Substitutions in a Minibinder Against FliW

The target was the flagellar assembly factor FliW from Nitrospirota.

Target sequence: MQLDTSRFGVLDIPEDSLLVFSSGLIGFSDYTKFVLLEGSAGLSYQWLQSVDDGNLAFVVVEPGLIKPNYEIRIQDDALREIAYQAGDTIGVLAIVTIPRGHPEKATVNLQGPLVLNVTKRKGKQIILNESYPLRYPLRSSQEEAVHNPAEPSPAAVHL

Starting minibinder: QRMKIRIAPLDFSPEALRRRLEQGAALSLEILKEIESFQPPDDAEIAERVNRKIEKEYGLDYRRQ

Folding the sequences together gives this model.
Amino acid sequence: MQLDTSRFGVLDIPEDSLLVFSSGLIGFSDYTKFVLLEGSAGLSYQWLQSVDDGNLAFVVVEPGLIKPNYEIRIQDDALREIAYQAGDTIGVLAIVTIPRGHPEKATVNLQGPLVLNVTKRKGKQIILNESYPLRYPLRSSQEEAVHNPAEPSPAAVHL
Amino acid sequence: QRMKIRIAPLDFSPEALRRRLEQGAALSLEILKEIESFQPPDDAEIAERVNRKIEKEYGLDYRRQ
């Protein structure tokens, strides 16, 4: 399909690349179809681009790259919504906020991650029972990125 | 100008994560400025709308953390 996007121009989106968030995102419940686009600086971030509205996209990162020992537990109703079955692969993404005019103050939403059934291409934004920051600073984004990244690890996913 | 945006591979294997860690896990200020240049002025608030909606609907108060 062709999608006219405000950020990237016209894109050719294979239908088998679509991700379905049947409940949308929190605050954006009417936007249920997305595609994941690579960031321009390699693989350090991605764009979650709506295919329902070419003007809507979110910057996302893998939270394990940012927060060491980040752990989530996915409740059964969320697992059912993303059609999870044993053997399916789960990915975890988190939305980045970049304040206008203040990119050094960028933050990551660790309380409301996106869980993705990669095998079925179905996702859901969940709200963790554990207490995590909604606005976790990207501490390594300015000075730390030049010297040495923290020892990041994949998010620990407890099913 | 020559670079095209591509569909991201959905590869969350340990090998893929390790490769991403090696290639540049850091979001440098220069990268953040580049991302900002793609966002229309009102788009920077869309991610914050998600956060505010979460705070309102789930009774979360991050100020204590």

All structures and binding effects were computed, with a model scoring each interface, and none was measured.

1. The first mutant changed the binder's P to G at position 40, and predicted binding was stronger. The loop proline had rested against target R7, which glycine only grazed, while binder E36 gained contact with target P103. A more flexible loop may have let the neighboring helix settle. This mutant became the running best.

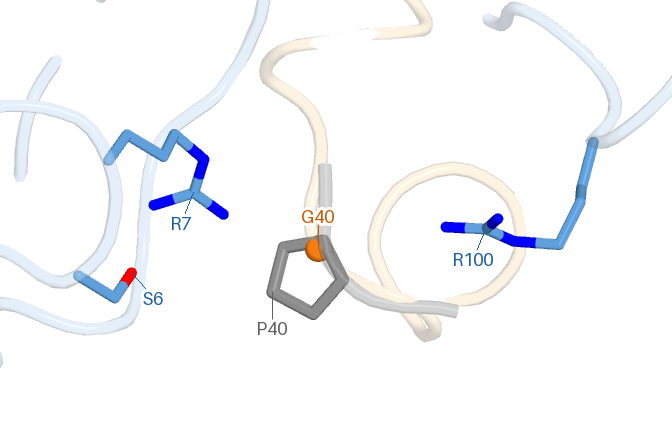
P to G at position 40 near target S6, R7 and R100, with the old side chain gray, the new one orange and target residues blue. Throughout, dashed lines are the polar contacts of just the one model drawn; the text goes by what most predictions agree on, which may be fewer bonds.

2. Substituting R to Y at position 6 and I to Y at 46 raised computed binding. Y6 gave up a salt bridge to target E38 but kept the backbone hydrogen bond. Y46 met target F28, L56 and F58, as isoleucine had, a hydrophobic patch plausibly suited to an aromatic ring. Both were carried forward, their contributions unresolved.

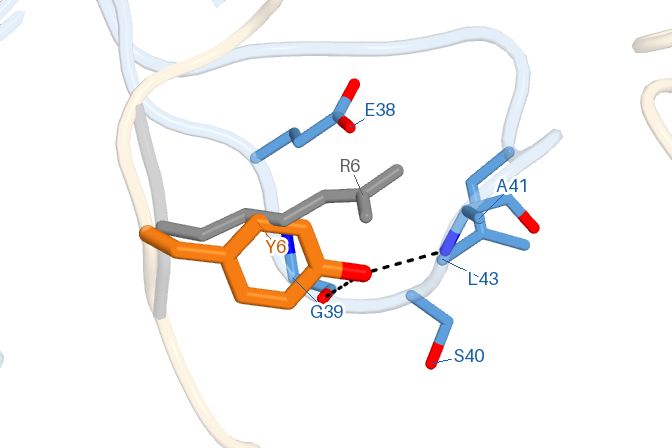
R to Y at position 6, with target E38, G39, S40, A41 and L43.

3. With L to Q at position 10 and I to V at 54, predicted affinity was lower. Leucine had packed against target L36, L116, V118 and R121, whereas polar glutamine made only glancing contacts. The smaller V54 still reached target I26, I127 and L134, so lost packing at position 10 seemed the likelier cause.

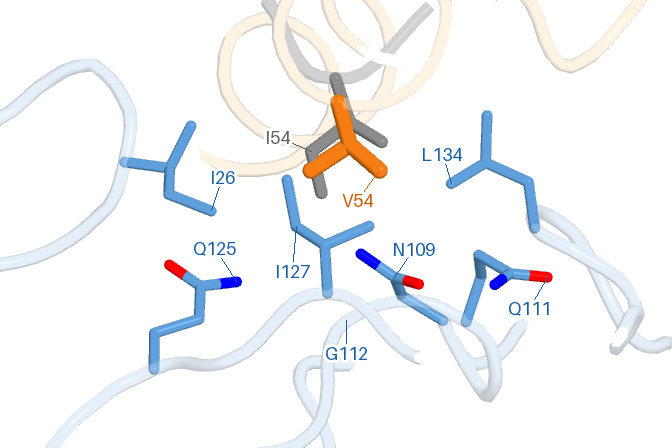
I to V at position 54, with target I26, Q111, I127 and L134.

4. A mutant carrying K to E at position 33 and A to V at 47 was inferior by the score. Position 33 stayed against target P103. Valine reached beyond target T97 to F58 and I95, but binder Y46 and V50 both lost F58, suggesting that the added bulk displaced its neighbors.

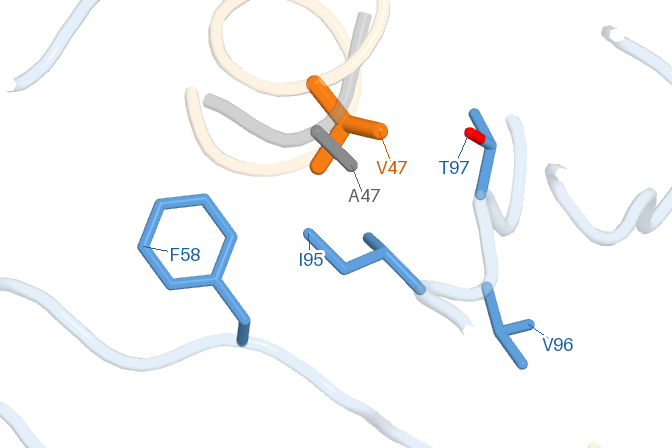
A to V at position 47, with target F58, I95, V96 and T97.

5. Combining K to Q at position 4, Y to V at 6, L to W at 17 and L to K at 32 left predicted binding about the same. Q4 and K32 added hydrogen bonds to the backbone of target S40 and L138, respectively, and V6 kept the bond to target E38. Tryptophan spread onto target E62, G64 and P152, while binder I5 lost target L11. The extra contacts brought no net benefit, and none of these substitutions was kept.

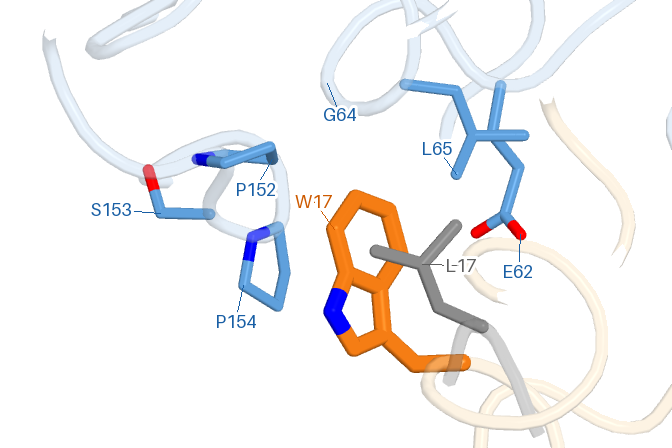
L to W at position 17, with target E62, G64, L65, P152, S153 and P154.

6. The modelled interaction got stronger with K to R at position 4, F to L at 12, V to N at 50 and Y to N at 58. R4 remained peripheral, and L12 kept phenylalanine's contacts except target L116. N50 exchanged hydrophobic packing for hydrogen bonds to target N109, Q125 and the I26 backbone. N58 left target I127 and bonded to Q111 and the L128 backbone. Asparagine can both donate and accept hydrogen bonds, which may suit this polar patch, although no substitution was tested alone. All four entered the running best.

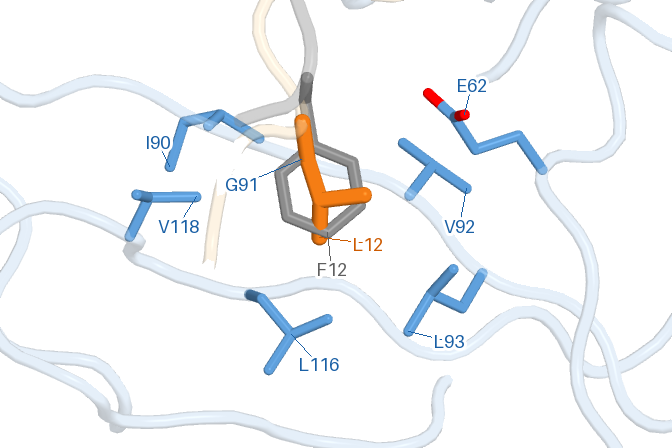
F to L at position 12, with target E62, G91, L93, L116 and V118.

7. The next mutant had L to P at position 12, P to R at 14, A to S at 25 and E to R at 57, and computed binding went down. Proline lost target E62 and L93, keeping G91 and V118 and adding T89. R14 and R57 retained target P154 and I127, respectively, and S25 hardly engaged the target. Poorer filling of the site around position 12 was one possible cause.

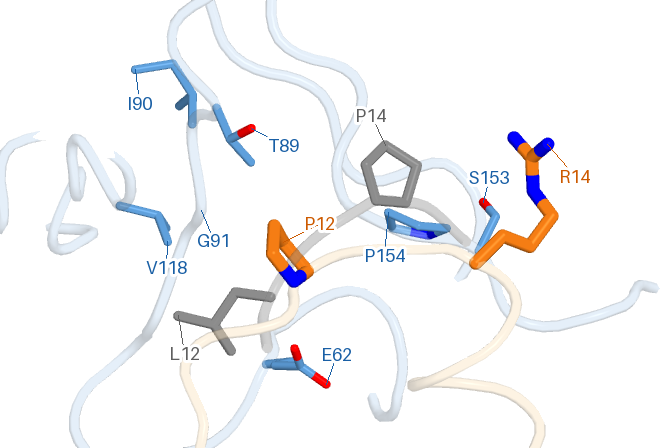
L to P at position 12 and P to R at 14, with target E62, T89, G91, V118 and P154.

8. Reverting Y to R at position 6 made no appreciable difference to predicted affinity. The salt bridge to target E38 returned alongside the constant backbone bond, yet apparently added little. This hinted that Y46 had supplied the gain in mutant 2, though the background had since changed. Y6 stayed.

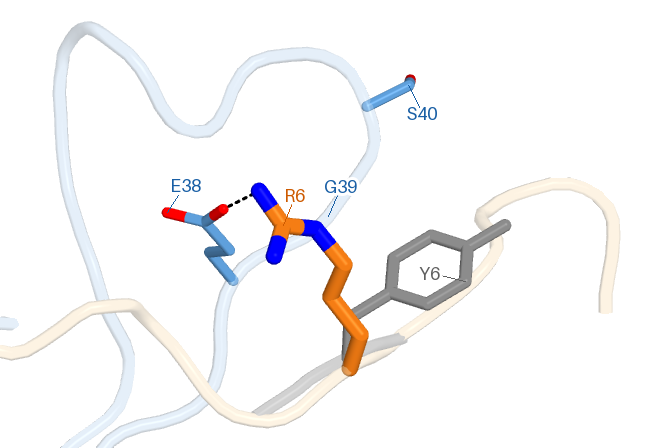
Y to R at position 6, with target E38, G39 and S40.

9. After N to I at position 51, the score was essentially unchanged. Isoleucine kept target L134 and added R135, but binder positions 50 and 51 both lost hydrogen bonds to target N109. New packing may have offset the lost polar contacts. N51 was retained.

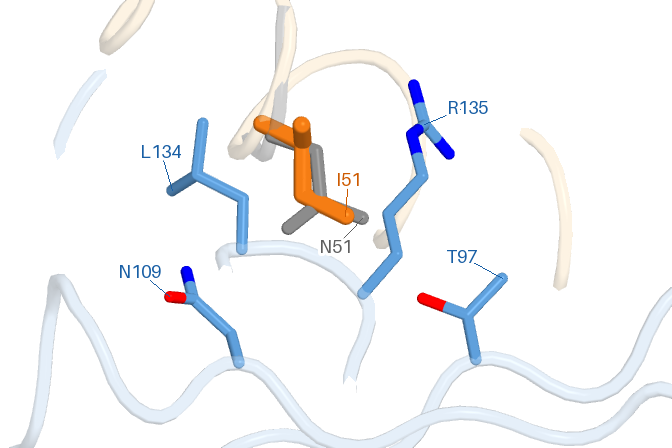
N to I at position 51, with target T97, N109, L134 and R135.

10. Predicted binding was far weaker with M to F at position 3, I to V at 7, L to H at 27 and D to Y at 43. F3 shifted from target F8 to G39, and the shorter V7 lost target P14. Leucine had packed against target Y45, V61 and L138, whereas H27 found no stable partner. Y43 traded the salt bridge to target R7 for packing on R7, W47 and A57. Losses at several separate sites probably added up.

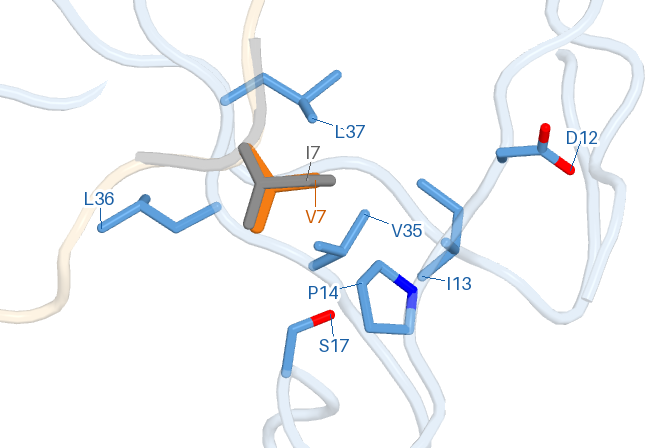
I to V at position 7, with target P14, V35, L36 and L37.

11. Substituting I to V at position 5, Y to H at 6, L to E at 27 and R to I at 49 lowered predicted affinity. V5 no longer reached target L37, while H6 and I49 preserved contacts with target E38 and F28, respectively. E27 gained a backbone hydrogen bond to target R139 but abandoned leucine's hydrophobic patch, plausibly a poor place for a charge.

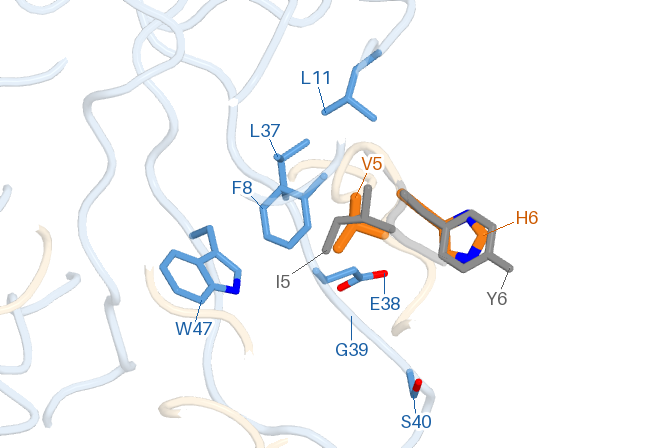
I to V at position 5 and Y to H at 6, with target F8, L11, L37 and E38.

12. The single substitution L to I at position 12 weakened the modelled interaction. Isoleucine kept target G91, L93 and V118 and gained L116, but lost E62, which phenylalanine and leucine had both touched. Binder M3 and I5 also lost contacts. Since the two isomers are similarly hydrophobic, branching close to the backbone may have fitted this loop less well.

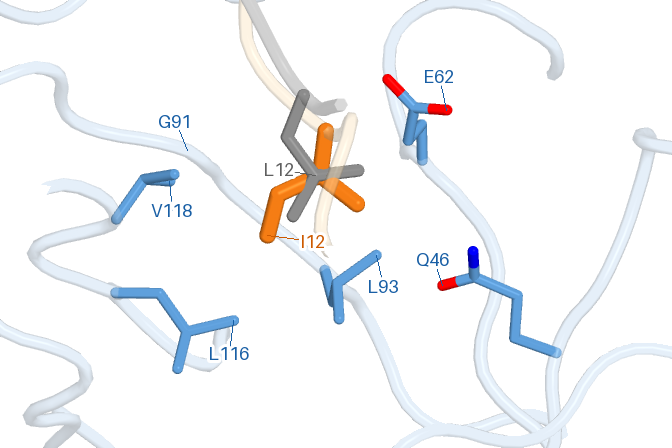
L to I at position 12, with target E62, G91, L93, L116 and V118.

13. Computed binding fell with P to A at position 14 and E to M at 34. Alanine still met target P154, and methionine packed against target Y45, which glutamate had only brushed. These local contacts did not explain the decline, although binder I5 and A26 lost interactions elsewhere.

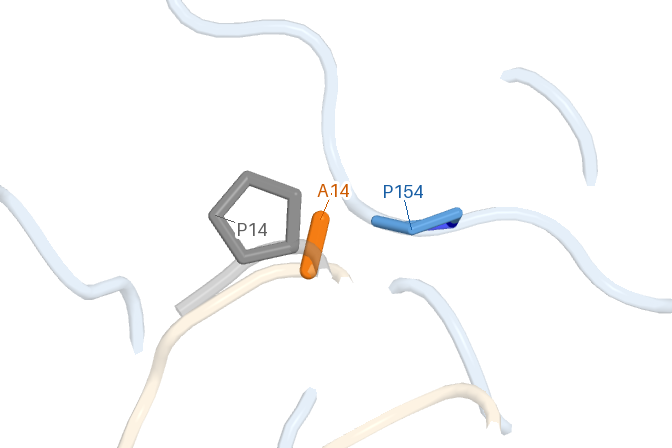
P to A at position 14, with target P154.

14. A mutant with Y to D at position 6, L to I at 21, A to R at 47 and E to D at 55 was far inferior by the score. D6 kept its backbone bond to target E38, D55 kept the salt bridge to target R135, and I21 lost target L65. R47 bonded to the backbone of target A57 but brought positive charge close to target R7. As in mutant 4, binder Y46 lost target F58, so crowding, perhaps compounded by repulsion, was a reasonable suspect.

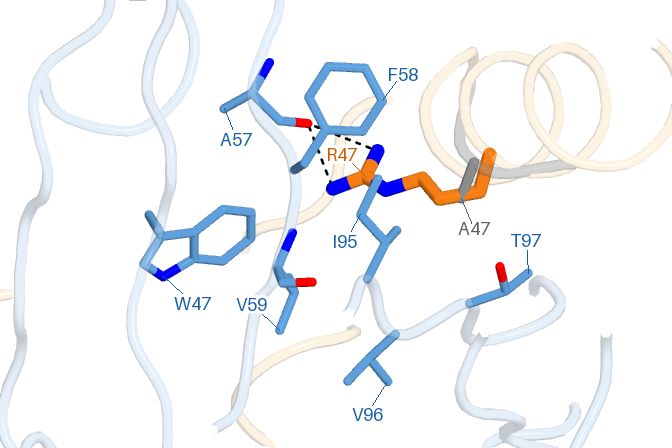
A to R at position 47, with target A57, F58, I95 and T97.

15. With D to S at position 43 and N to K at 58, predicted binding was weaker. Serine reduced the salt bridge with target R7 to a hydrogen bond. Lysine kept the bond to the target's L128 backbone and touched I127, but lost Q111 and E130. Either loss of polar pairing could have been responsible.

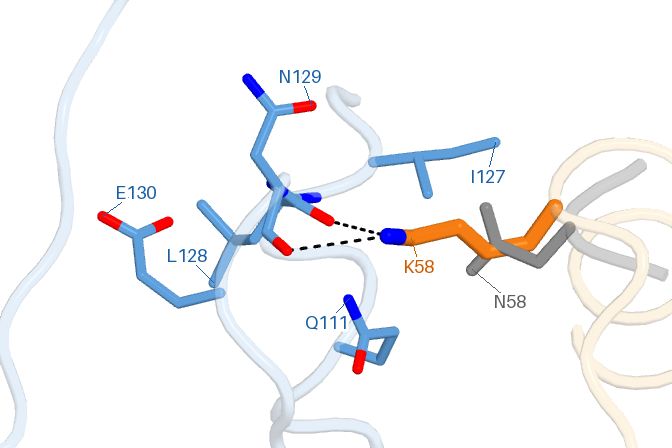
N to K at position 58, with target Q111, I127, L128 and E130.

16. Changing L to Q at position 27 and D to I at 43 made computed binding go down. Glutamine touched target I66 in place of Y45, V61 and L138. Isoleucine packed against target R7, W47, A57 and F58 but could not form a salt bridge. Every replacement at either position had accompanied a decline, though always alongside other substitutions.

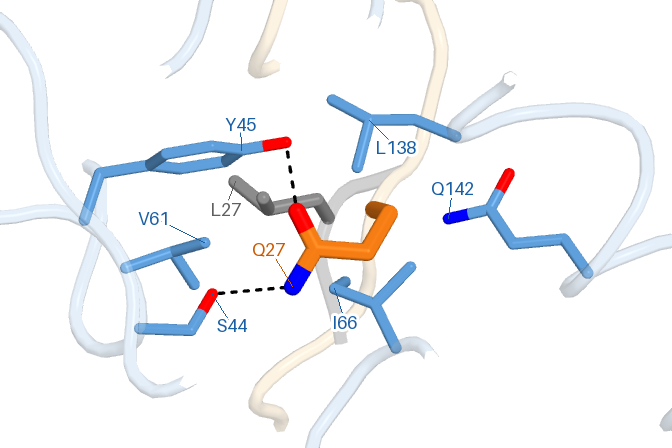
L to Q at position 27, with target Y45, V61, I66 and L138.

17. The substitution P to A at position 41 left predicted affinity about level. Both residues lay only lightly against target R100, suggesting that this side chain contributed little. The running best was unchanged.

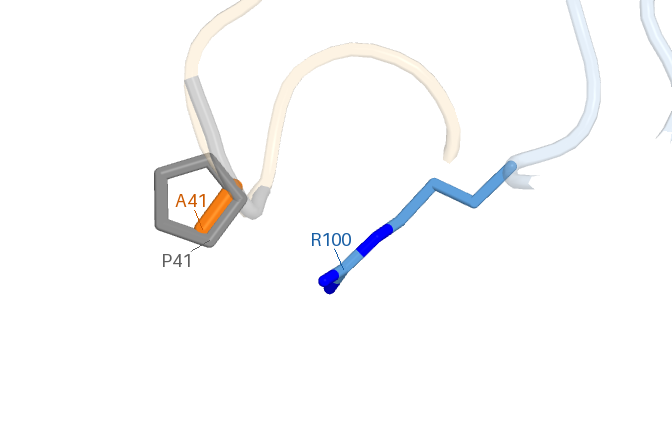
P to A at position 41, with target R100.

The best design overall was mutant 6, which also carried the substitutions of mutants 1 and 2. Its predicted binding was far stronger than that of the starting minibinder, and its interface was modelled with confidence.

Final sequence: QRMRIYIAPLDLSPEALRRRLEQGAALSLEILKEIESFQGPDDAEYAERNNRKIEKENGLDYRRQ

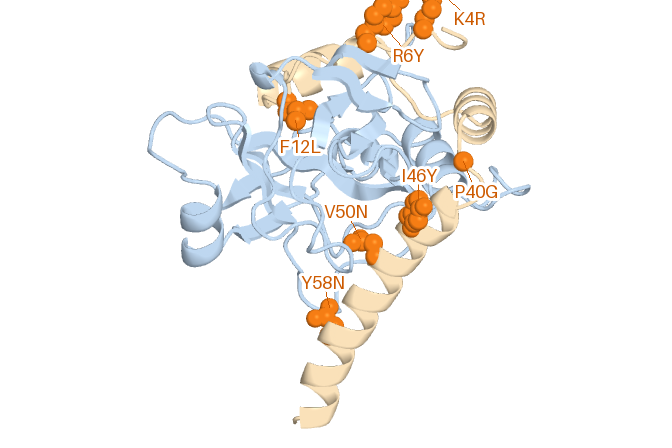
The final complex, with the target pale blue, the binder pale orange and side chains that differ from the start as orange spheres.

The predictions favored hydrophobic side chains at binder positions 5, 7, 10, 12, 27 and 54, together with backbone hydrogen bonds from positions 6 and 8 to target E38 and L36. Along the last helix, they favored aspartate at 43 facing target R7, tyrosine at 46 on target F28 and F58, a small residue at 47, and asparagines at 50 and 58 bonding to target N109, Q125 and Q111. Most of these preferences were inferred from combined substitutions; only glycine over proline at 40 and leucine over isoleucine at 12 were shown singly. Positions 6, 41 and 51 tolerated the single changes tried. The predictions argued against polar residues at 10 or 27, shorter side chains at 5 or 7, bulk or positive charge at 47, and giving up the salt bridge at 43 for extra packing.